# Substitutions in a nanobody against a Nocardia lamin tail-like protein

The target is a lamin tail-like protein from Nocardia, possibly a single domain of it: MLAAPAQASTPGACLVIENNTRGTVRIIVENYEYKGTTRDIPASAHSFVDHADGRHLVTHDGSWKLTAPRGTWRYNAEQNWGGQCNGTWAYTVG

The starting nanobody, numbered sequentially like the target and not by an antibody scheme, is: DVQLVESGGGLVQPGGSLRLSCAASGRTFSDYSFGWFRQAPGKAREFVVAIDDDGYTADAVSLEGRFTISRDNAKNTVYLQINSLRPEDTAVYYCASTLDKLELYPPGESRFDYWGQGTLVTVSS

Structure prediction before any mutation:
């Protein structure tokens, strides 16, 4: 399996959840490929939203659903994570 | 069908300000999320700002907070306030709408179902 971020044809922005609170934020990610996965994000940390095989989920990958505390989306076209992403959509809690 | 009509574009000087309007036709305006996108000559259409039915907003880091979206549900109108205009802000600005909640999905271009025809903003001296 080739890593998708190494290819020039990566179609979309990665999805990142940022915890800007002083506590742990719990999220649930559901994707058409796997059942909901609970993740606990420590204070001041972030987590990529990923496929089951560890590849970063991008905005053009199928259907998915995020369940999280109320937050705000922000787009950063220049945040490419070493070429793994074509920009980043970040969801910030807190 | 939802119809969106942008207005307020025109020629402005660098450093100036401009407010664009997006009039939405149809019932249930208050249930929609709205976004503003722009397309500069020779470039892909890009995300500017979005607002959901609860007033939550999403923005783009590169625009440095110069772009503010607001909505007036009584007038079925969405606004884009553009401040500190720069030549690189020259573009056709599009209003778009969706019933999707912004909290659940990033408001990228593929999320929006209805689009206006655009209004041209030109920034030059």
């Amino acid at each position: 399996m080739l890593a998708a971020p190494a290819q020039a044809s990566t179609p979309g922005a990665c999805l990142v959840i940022e915890n800007n609170t002083r506590g742990t934020v719990r999220i649930i990610v559901e994707n058409y490929e796997y059942k909901g996965t609970t993740r606990d994000i420590p204070a001041s940390a972030h987590s990529f939203v990923d496929h089951a095989d560890g590849r970063h989920l991008v905005t053009h990958d199928g259907s998915w659903k995020l369940t999280a505390p109320r937050g705000t989306w922000r787009y950063n076209a220049e945040q490419n994570w070493g070429g793994q992403c074509n920009g980043t959509w970040a969801y910030t809690v807190g | 069908d939802v119809q969106l009509v942008e207005s307020g574009g025109g020629l402005v000087q660098p450093g100036g300000s401009l407010r664009l309007s997006c009039a939405a036709s149809g019932r249930t305006f208050s249930d929609y999320s709205f976004g503003w996108f722009r397309q500069a000559p020779g470039k892909a259409r890009e995300f500017v700002v979005a607002i959901d039915d609860d007033g939550y907003t999403a923005d783009a880091v590169s625009l440095e907070g110069r772009f503010t979206i607001s909505r007036d549900n009584a007038k079925n109108t969405v606004y884009l306030q553009i401040n500190s205009l720069r030549p690189e802000d020259t573009a056709v600005y599009y209003c778009a709408s969706t019933l999707d909640k912004l909290e659940l999905y990033p408001p990228g271009e593929s999320r929006f179902d209805y689009w206006g025809q655009g209004t041209l903003v030109t920034v030059s001296s």

None of these binders has been made or assayed, and every structure and binding effect is a prediction.

1. The first variant changes the nanobody's Leu102 to Phe and Gly108 to Thr, both in CDR3. Predicted binding is improved. Position 102 keeps its backbone hydrogen bond to target Trp73. Gly108 only grazes target Trp89, whereas threonine rests against both that ring and target Thr59. The added contact plausibly helps, though the two substitutions are not tested separately. This variant becomes the incumbent, the design to beat.

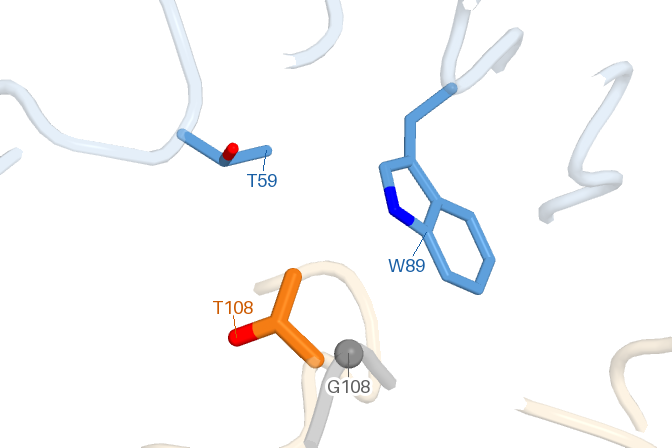
Gly108 to Thr beside target Thr59 and Trp89, with the old side chain gray, the new one orange and target residues blue. Dashes in these pictures mark polar contacts in a single prediction; the text counts only contacts that most of the models share.

2. In CDR2, Ala58 to Thr with Asp59 to Phe gives a large predicted loss. Thr58 adds target Trp89 to alanine's contact with target Trp73. Phe59 keeps a backbone hydrogen bond to target Tyr75 but cannot form aspartate's salt bridge with target Arg74. Losing that charge pair probably outweighs the extra packing.

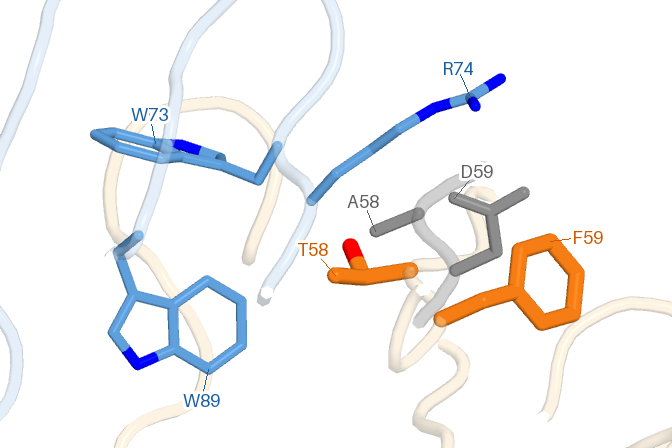
Asp59 to Phe and Ala58 to Thr, with target Trp73, Arg74 and Trp89.

3. Three CDR3 substitutions come together: Glu103 to Phe, Leu104 to Gly and Thr108 to Pro. Predicted affinity falls sharply. The variant cannot be placed reliably on the target, so its contacts are unknown. In the incumbent, Leu104 lies against target Lys65 and Thr108 against target Thr59 and Trp89. Glycine adds flexibility and proline restricts the backbone, so either might reshape the loop.

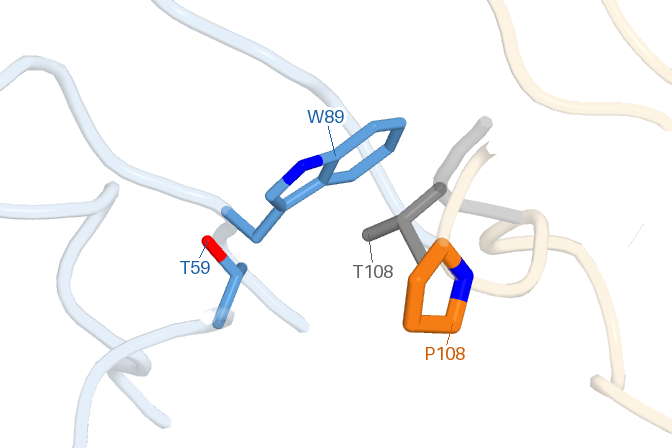
Thr108 to Pro, overlaid on the earlier pose, with target Thr59 and Trp89.

4. Asp59 to Glu, paired with Pro106 to Tyr in CDR3, is computed to be strongly unfavorable. No dependable binding geometry emerges. In the incumbent, Pro106 nestles among target Trp64, Trp73 and Trp89, where a tyrosine may be too large. Glutamate keeps the charge that pairs with target Arg74, but carries it one carbon farther out.

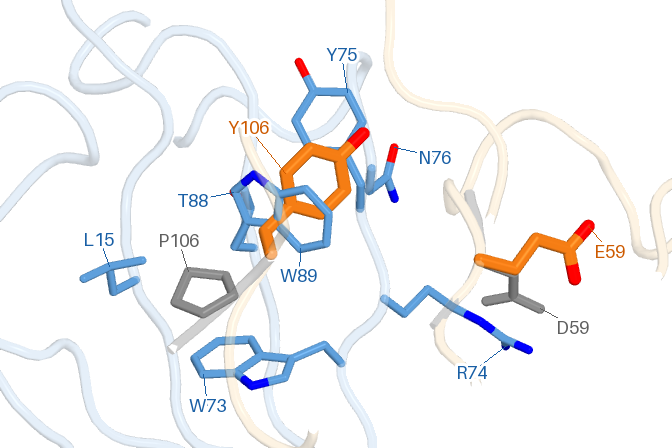
Pro106 to Tyr and Asp59 to Glu, overlaid on the earlier pose, near target Trp73, Arg74, Tyr75 and Trp89.

5. With Glu103 to Thr and Leu104 to Ser, predicted affinity rises. Glu103, which pairs with target Arg70 in the starting design, only brushes target Leu66 and Tyr91 in the incumbent; Thr103 sits against Arg70. Ser104 retains leucine's contact with target Lys65 and adds two hydrogen bonds to the backbone of target Leu66, one from its own backbone and one from its hydroxyl. A small polar residue seems well suited to this exposed stretch of strand. Both substitutions enter the incumbent.

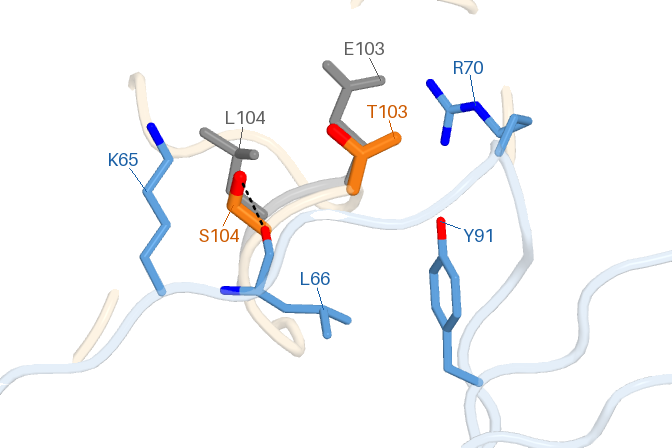
Leu104 to Ser and Glu103 to Thr, with target Lys65, Leu66, Arg70 and Tyr91.

6. Changing Ser104 to Val and Tyr105 to Trp reduces predicted binding. Valine still meets target Lys65, but both hydrogen bonds to target Leu66 disappear. Trp105 keeps tyrosine's contacts with target Trp64 and Trp73 and gains a hydrogen bond to the Trp64 backbone, while losing contact with Lys65. The new bond apparently does not repay these losses.

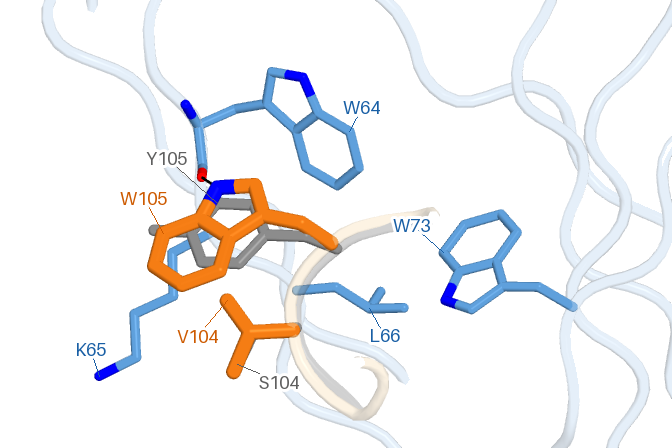
Tyr105 to Trp and Ser104 to Val, with target Trp64, Lys65, Leu66 and Trp73.

7. Thr103 to Leu with Pro106 to Tyr is far inferior by the score. The model finds no trustworthy complex. Leucine replaces a residue that touches target Arg70, but suspicion falls more on Tyr106, which variant 4 shares and which removes the proline from the target's tryptophan cluster.

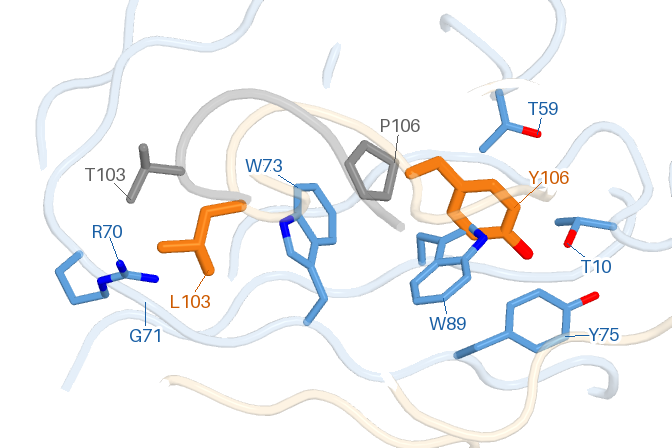
Pro106 to Tyr and Thr103 to Leu, overlaid on the earlier pose, near target Arg70, Trp73 and Trp89.

8. The next variant combines Ala58 to Thr, Tyr105 to His and Pro107 to Gln. The predicted loss is large. The nanobody moves to a different position, and none of the three new residues holds a consistent contact. The originals all engage target Trp73, with Tyr105 also against target Trp64 and Lys65 and Pro107 against target Trp89. Making this patch more polar may unseat it. The Asp59 salt bridge and the hydrogen bond from Ser104 to target Leu66 go too.

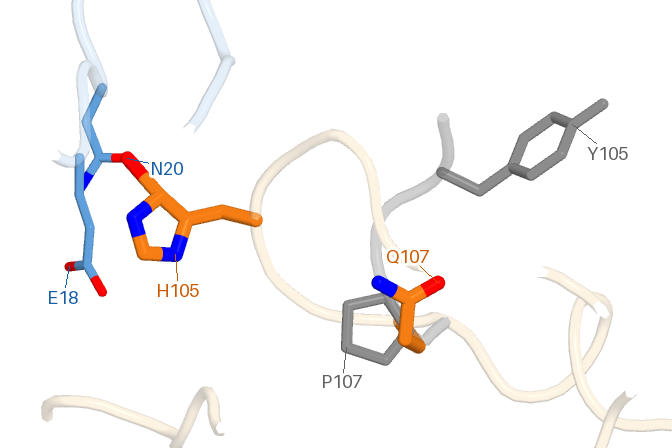
Tyr105 to His and Pro107 to Gln, with the old binder overlaid on the new pose, near target Glu18 and Asn20.

9. When Tyr56 to Glu in CDR2 accompanies Ser104 to Glu, predicted binding is greatly reduced. The binding mode is too uncertain to read. Tyr56 lies against target Arg70, which an acid could in principle suit. Glu104, however, lacks the short hydroxyl that bonds to the backbone of target Leu66, making it a plausible but unproven cause.

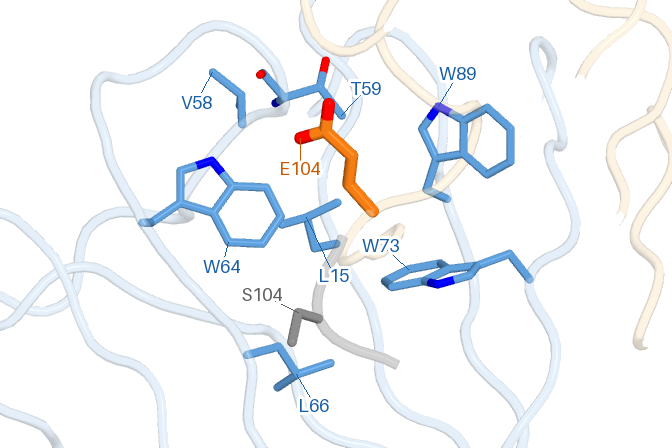
Ser104 to Glu, overlaid on the earlier pose, near target Trp64, Leu66, Trp73 and Trp89.

10. Thr57 to Ile in CDR2, Ala58 to Thr and Thr103 to Gln are together computed to be unfavorable. Position 57 remains marginal to the interface, and Thr58 again reaches target Trp89 as well as Trp73. Gln103 keeps the contact with target Arg70 and adds hydrogen bonds to it and to the backbone of target Ala68. These richer contacts do not explain the loss, although all three variants with Thr58 fare worse than their incumbents.

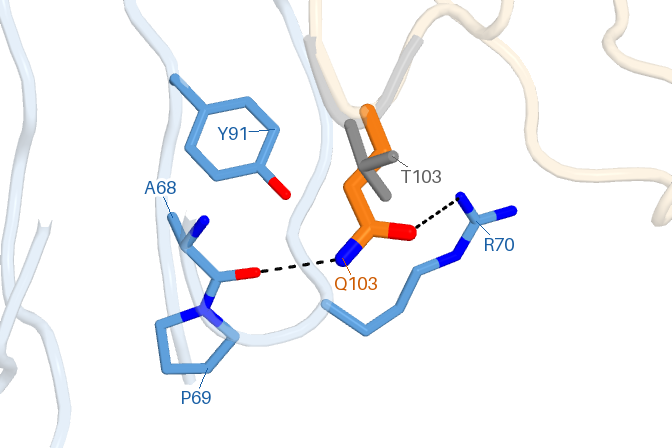
Thr103 to Gln, with target Ala68, Pro69, Arg70 and Tyr91.

11. For Thr57 to Tyr plus Pro106 to Trp, predicted affinity falls steeply. No reliable placement results. Thr57 only skims target Thr72 and Trp73, so it has little contact to lose. Trp106 would have to fit the largest side chain into the space proline occupies among three target tryptophans.

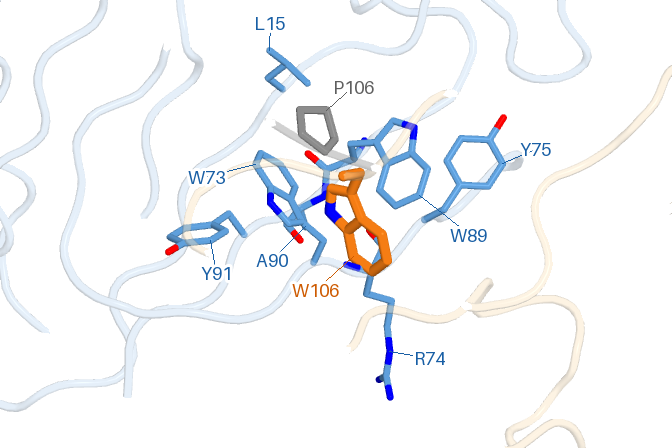
Pro106 to Trp, overlaid on the earlier pose, near target Leu15, Trp73, Tyr75 and Trp89.

12. Pro106 to Phe with Thr108 to Asn also brings a large predicted loss. The complex is again unresolved. Phenylalanine lacks tyrosine's hydroxyl, which suggests that any trouble at 106 comes from bulk or from losing proline's fixed backbone turn. Asn108 also puts a more polar group where threonine meets target Thr59 and Trp89.

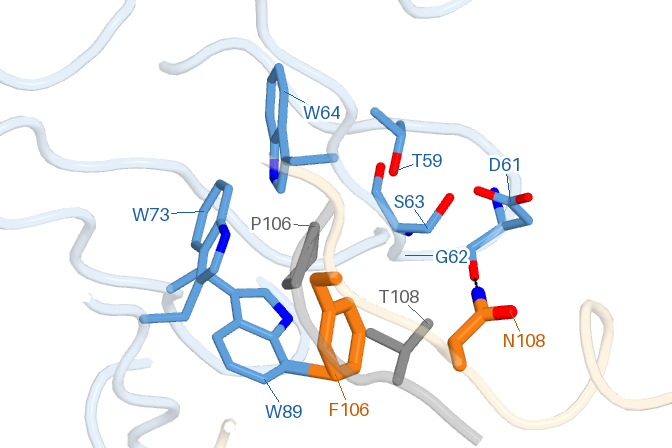
Pro106 to Phe and Thr108 to Asn, near target Thr59, Trp64, Trp73 and Trp89.

13. A variant carrying Ala58 to Leu, Asp59 to Arg and Tyr105 to Phe is much inferior by the score. Its position on the target is undetermined. Arg59 would set a positive charge beside target Arg74 in place of the salt bridge, and Leu58 could crowd target Trp73. Phe105 keeps a ring that could lie on target Trp64 and Lys65, but its own effect is hidden.

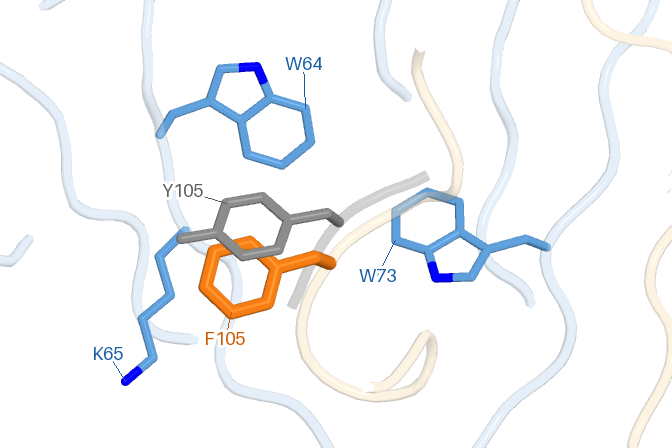
Tyr105 to Phe, with target Trp64, Lys65 and Trp73.

14. Combining Tyr56 to Met with Pro106 to Tyr greatly reduces predicted binding. Once more, no credible complex forms in the model. Methionine removes the ring that lies against target Arg70. Yet Tyr106 has now given this result with three different partners, which points to the loss of proline as the common cause.

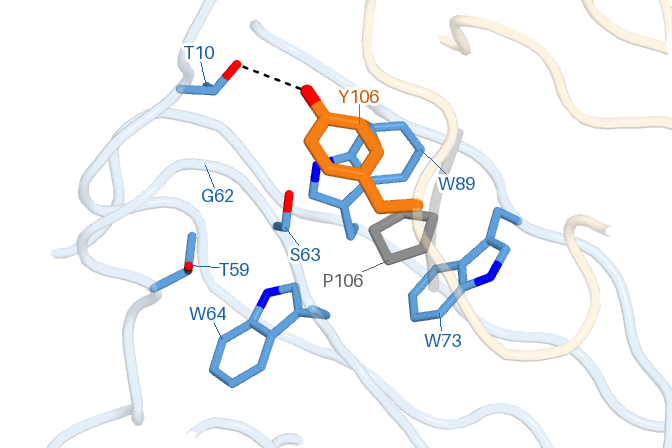
Pro106 to Tyr, near target Thr59, Trp64, Trp73 and Trp89.

15. Within CDR2, Asp52 to Trp and Asp59 to Glu are computed to be highly unfavorable. Trp52 reaches target Trp73 but gives up a salt bridge with target Arg70, and Thr103 loses touch with that arginine too. Glu59 keeps the backbone bond to target Tyr75 while losing both the one to Trp73 and the salt bridge with target Arg74. Keeping the charge seems insufficient when the side chain is longer.

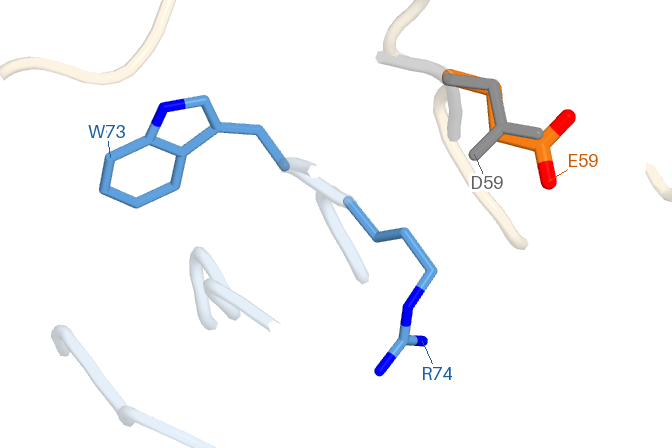
Asp59 to Glu, with target Trp73 and Arg74.

16. Tyr56 to Asp, Thr103 to Arg and Thr108 to Phe yield a predicted gain. Asp56 forms a salt bridge with target Arg70, as Asp52 loses its own, and also touches target Thr72. Arg103 leaves Arg70 to lie against target Ala68 with a backbone-to-backbone hydrogen bond. Phe108 adds target Trp64 to threonine's contacts with target Thr59 and Trp89, covering more of the aromatic cluster. Elsewhere, the nanobody's Asp54 gains a backbone hydrogen bond to Arg70, and Phe102 settles against target Trp73. No substitution can be credited alone, and all three join the incumbent.

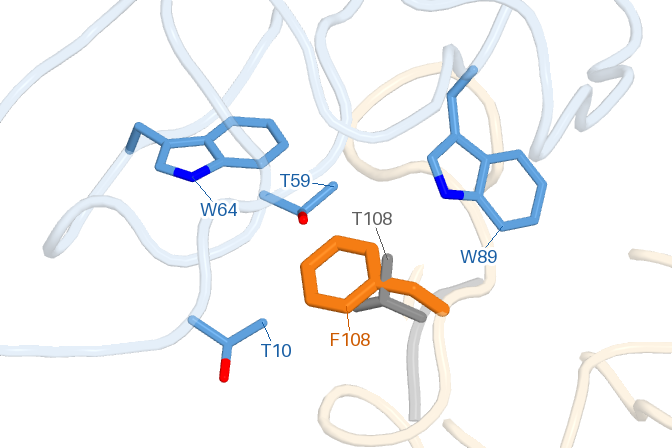
Thr108 to Phe, with target Thr10, Thr59, Trp64 and Trp89.

17. With Phe102 to Pro, Arg103 to Phe and Phe108 to Gly, predicted affinity falls markedly. Pro102 loses the backbone hydrogen bond and nearly all contact with target Trp73. Phe103 meets Trp73 but abandons target Ala68, and Gly108 retains only a trace of contact with target Trp89. Asp54 and Asp56 also lose contacts around target Arg70, suggesting that CDR3 helps hold CDR2 in place.

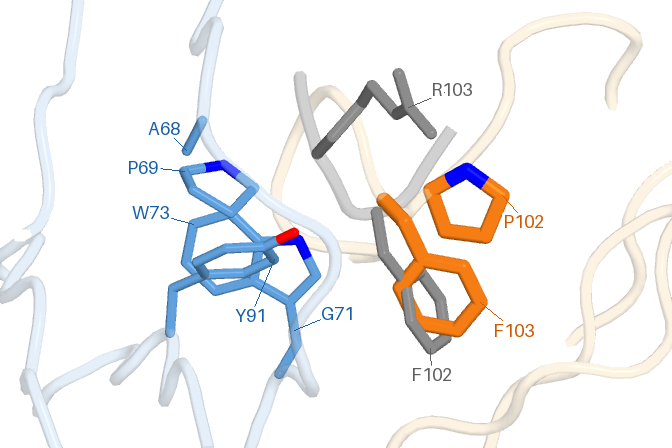
Arg103 to Phe and Phe102 to Pro, near target Ala68, Pro69, Gly71, Trp73 and Tyr91.

The best design overall is variant 16, with a confidently modelled interface and predicted binding far better than the start. Its net changes are Tyr56 to Asp, Leu102 to Phe, Glu103 to Arg, Leu104 to Ser and Gly108 to Phe.

Its sequence is: DVQLVESGGGLVQPGGSLRLSCAASGRTFSDYSFGWFRQAPGKAREFVVAIDDDGDTADAVSLEGRFTISRDNAKNTVYLQINSLRPEDTAVYYCASTLDKFRSYPPFESRFDYWGQGTLVTVSS

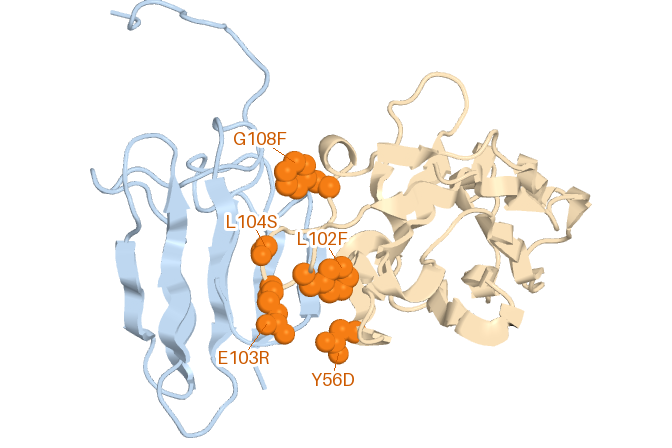
The final complex, with the target pale blue, the nanobody pale orange and side chains that differ from the start as orange spheres.

The predictions favor a binder that covers target Trp64, Trp73 and Trp89 with closely fitted rings: prolines at nanobody positions 106 and 107, tyrosine at 105, and phenylalanines at 102 and 108. Nanobody Ala58 and framework Phe47 complete this patch, while framework Val61 rests on target Arg74 and Asn76.

Around it, they favor short acids facing the target's arginines, with Asp59 at Arg74 and Asp56 at Arg70. They also favor hydrogen bonds to the target's backbone, from Ser104 to Leu66, Arg103 to Ala68, and Asp59 and Val61 to Tyr75.

The clearest changes to avoid are an aromatic residue at 106 and any tested replacement of Asp59, even glutamate. Enlarging Ala58 or replacing Ser104 also accompanies predicted losses. Because every variant carries several substitutions, these preferences are inferences, firmest where the same outcome recurs with different partners.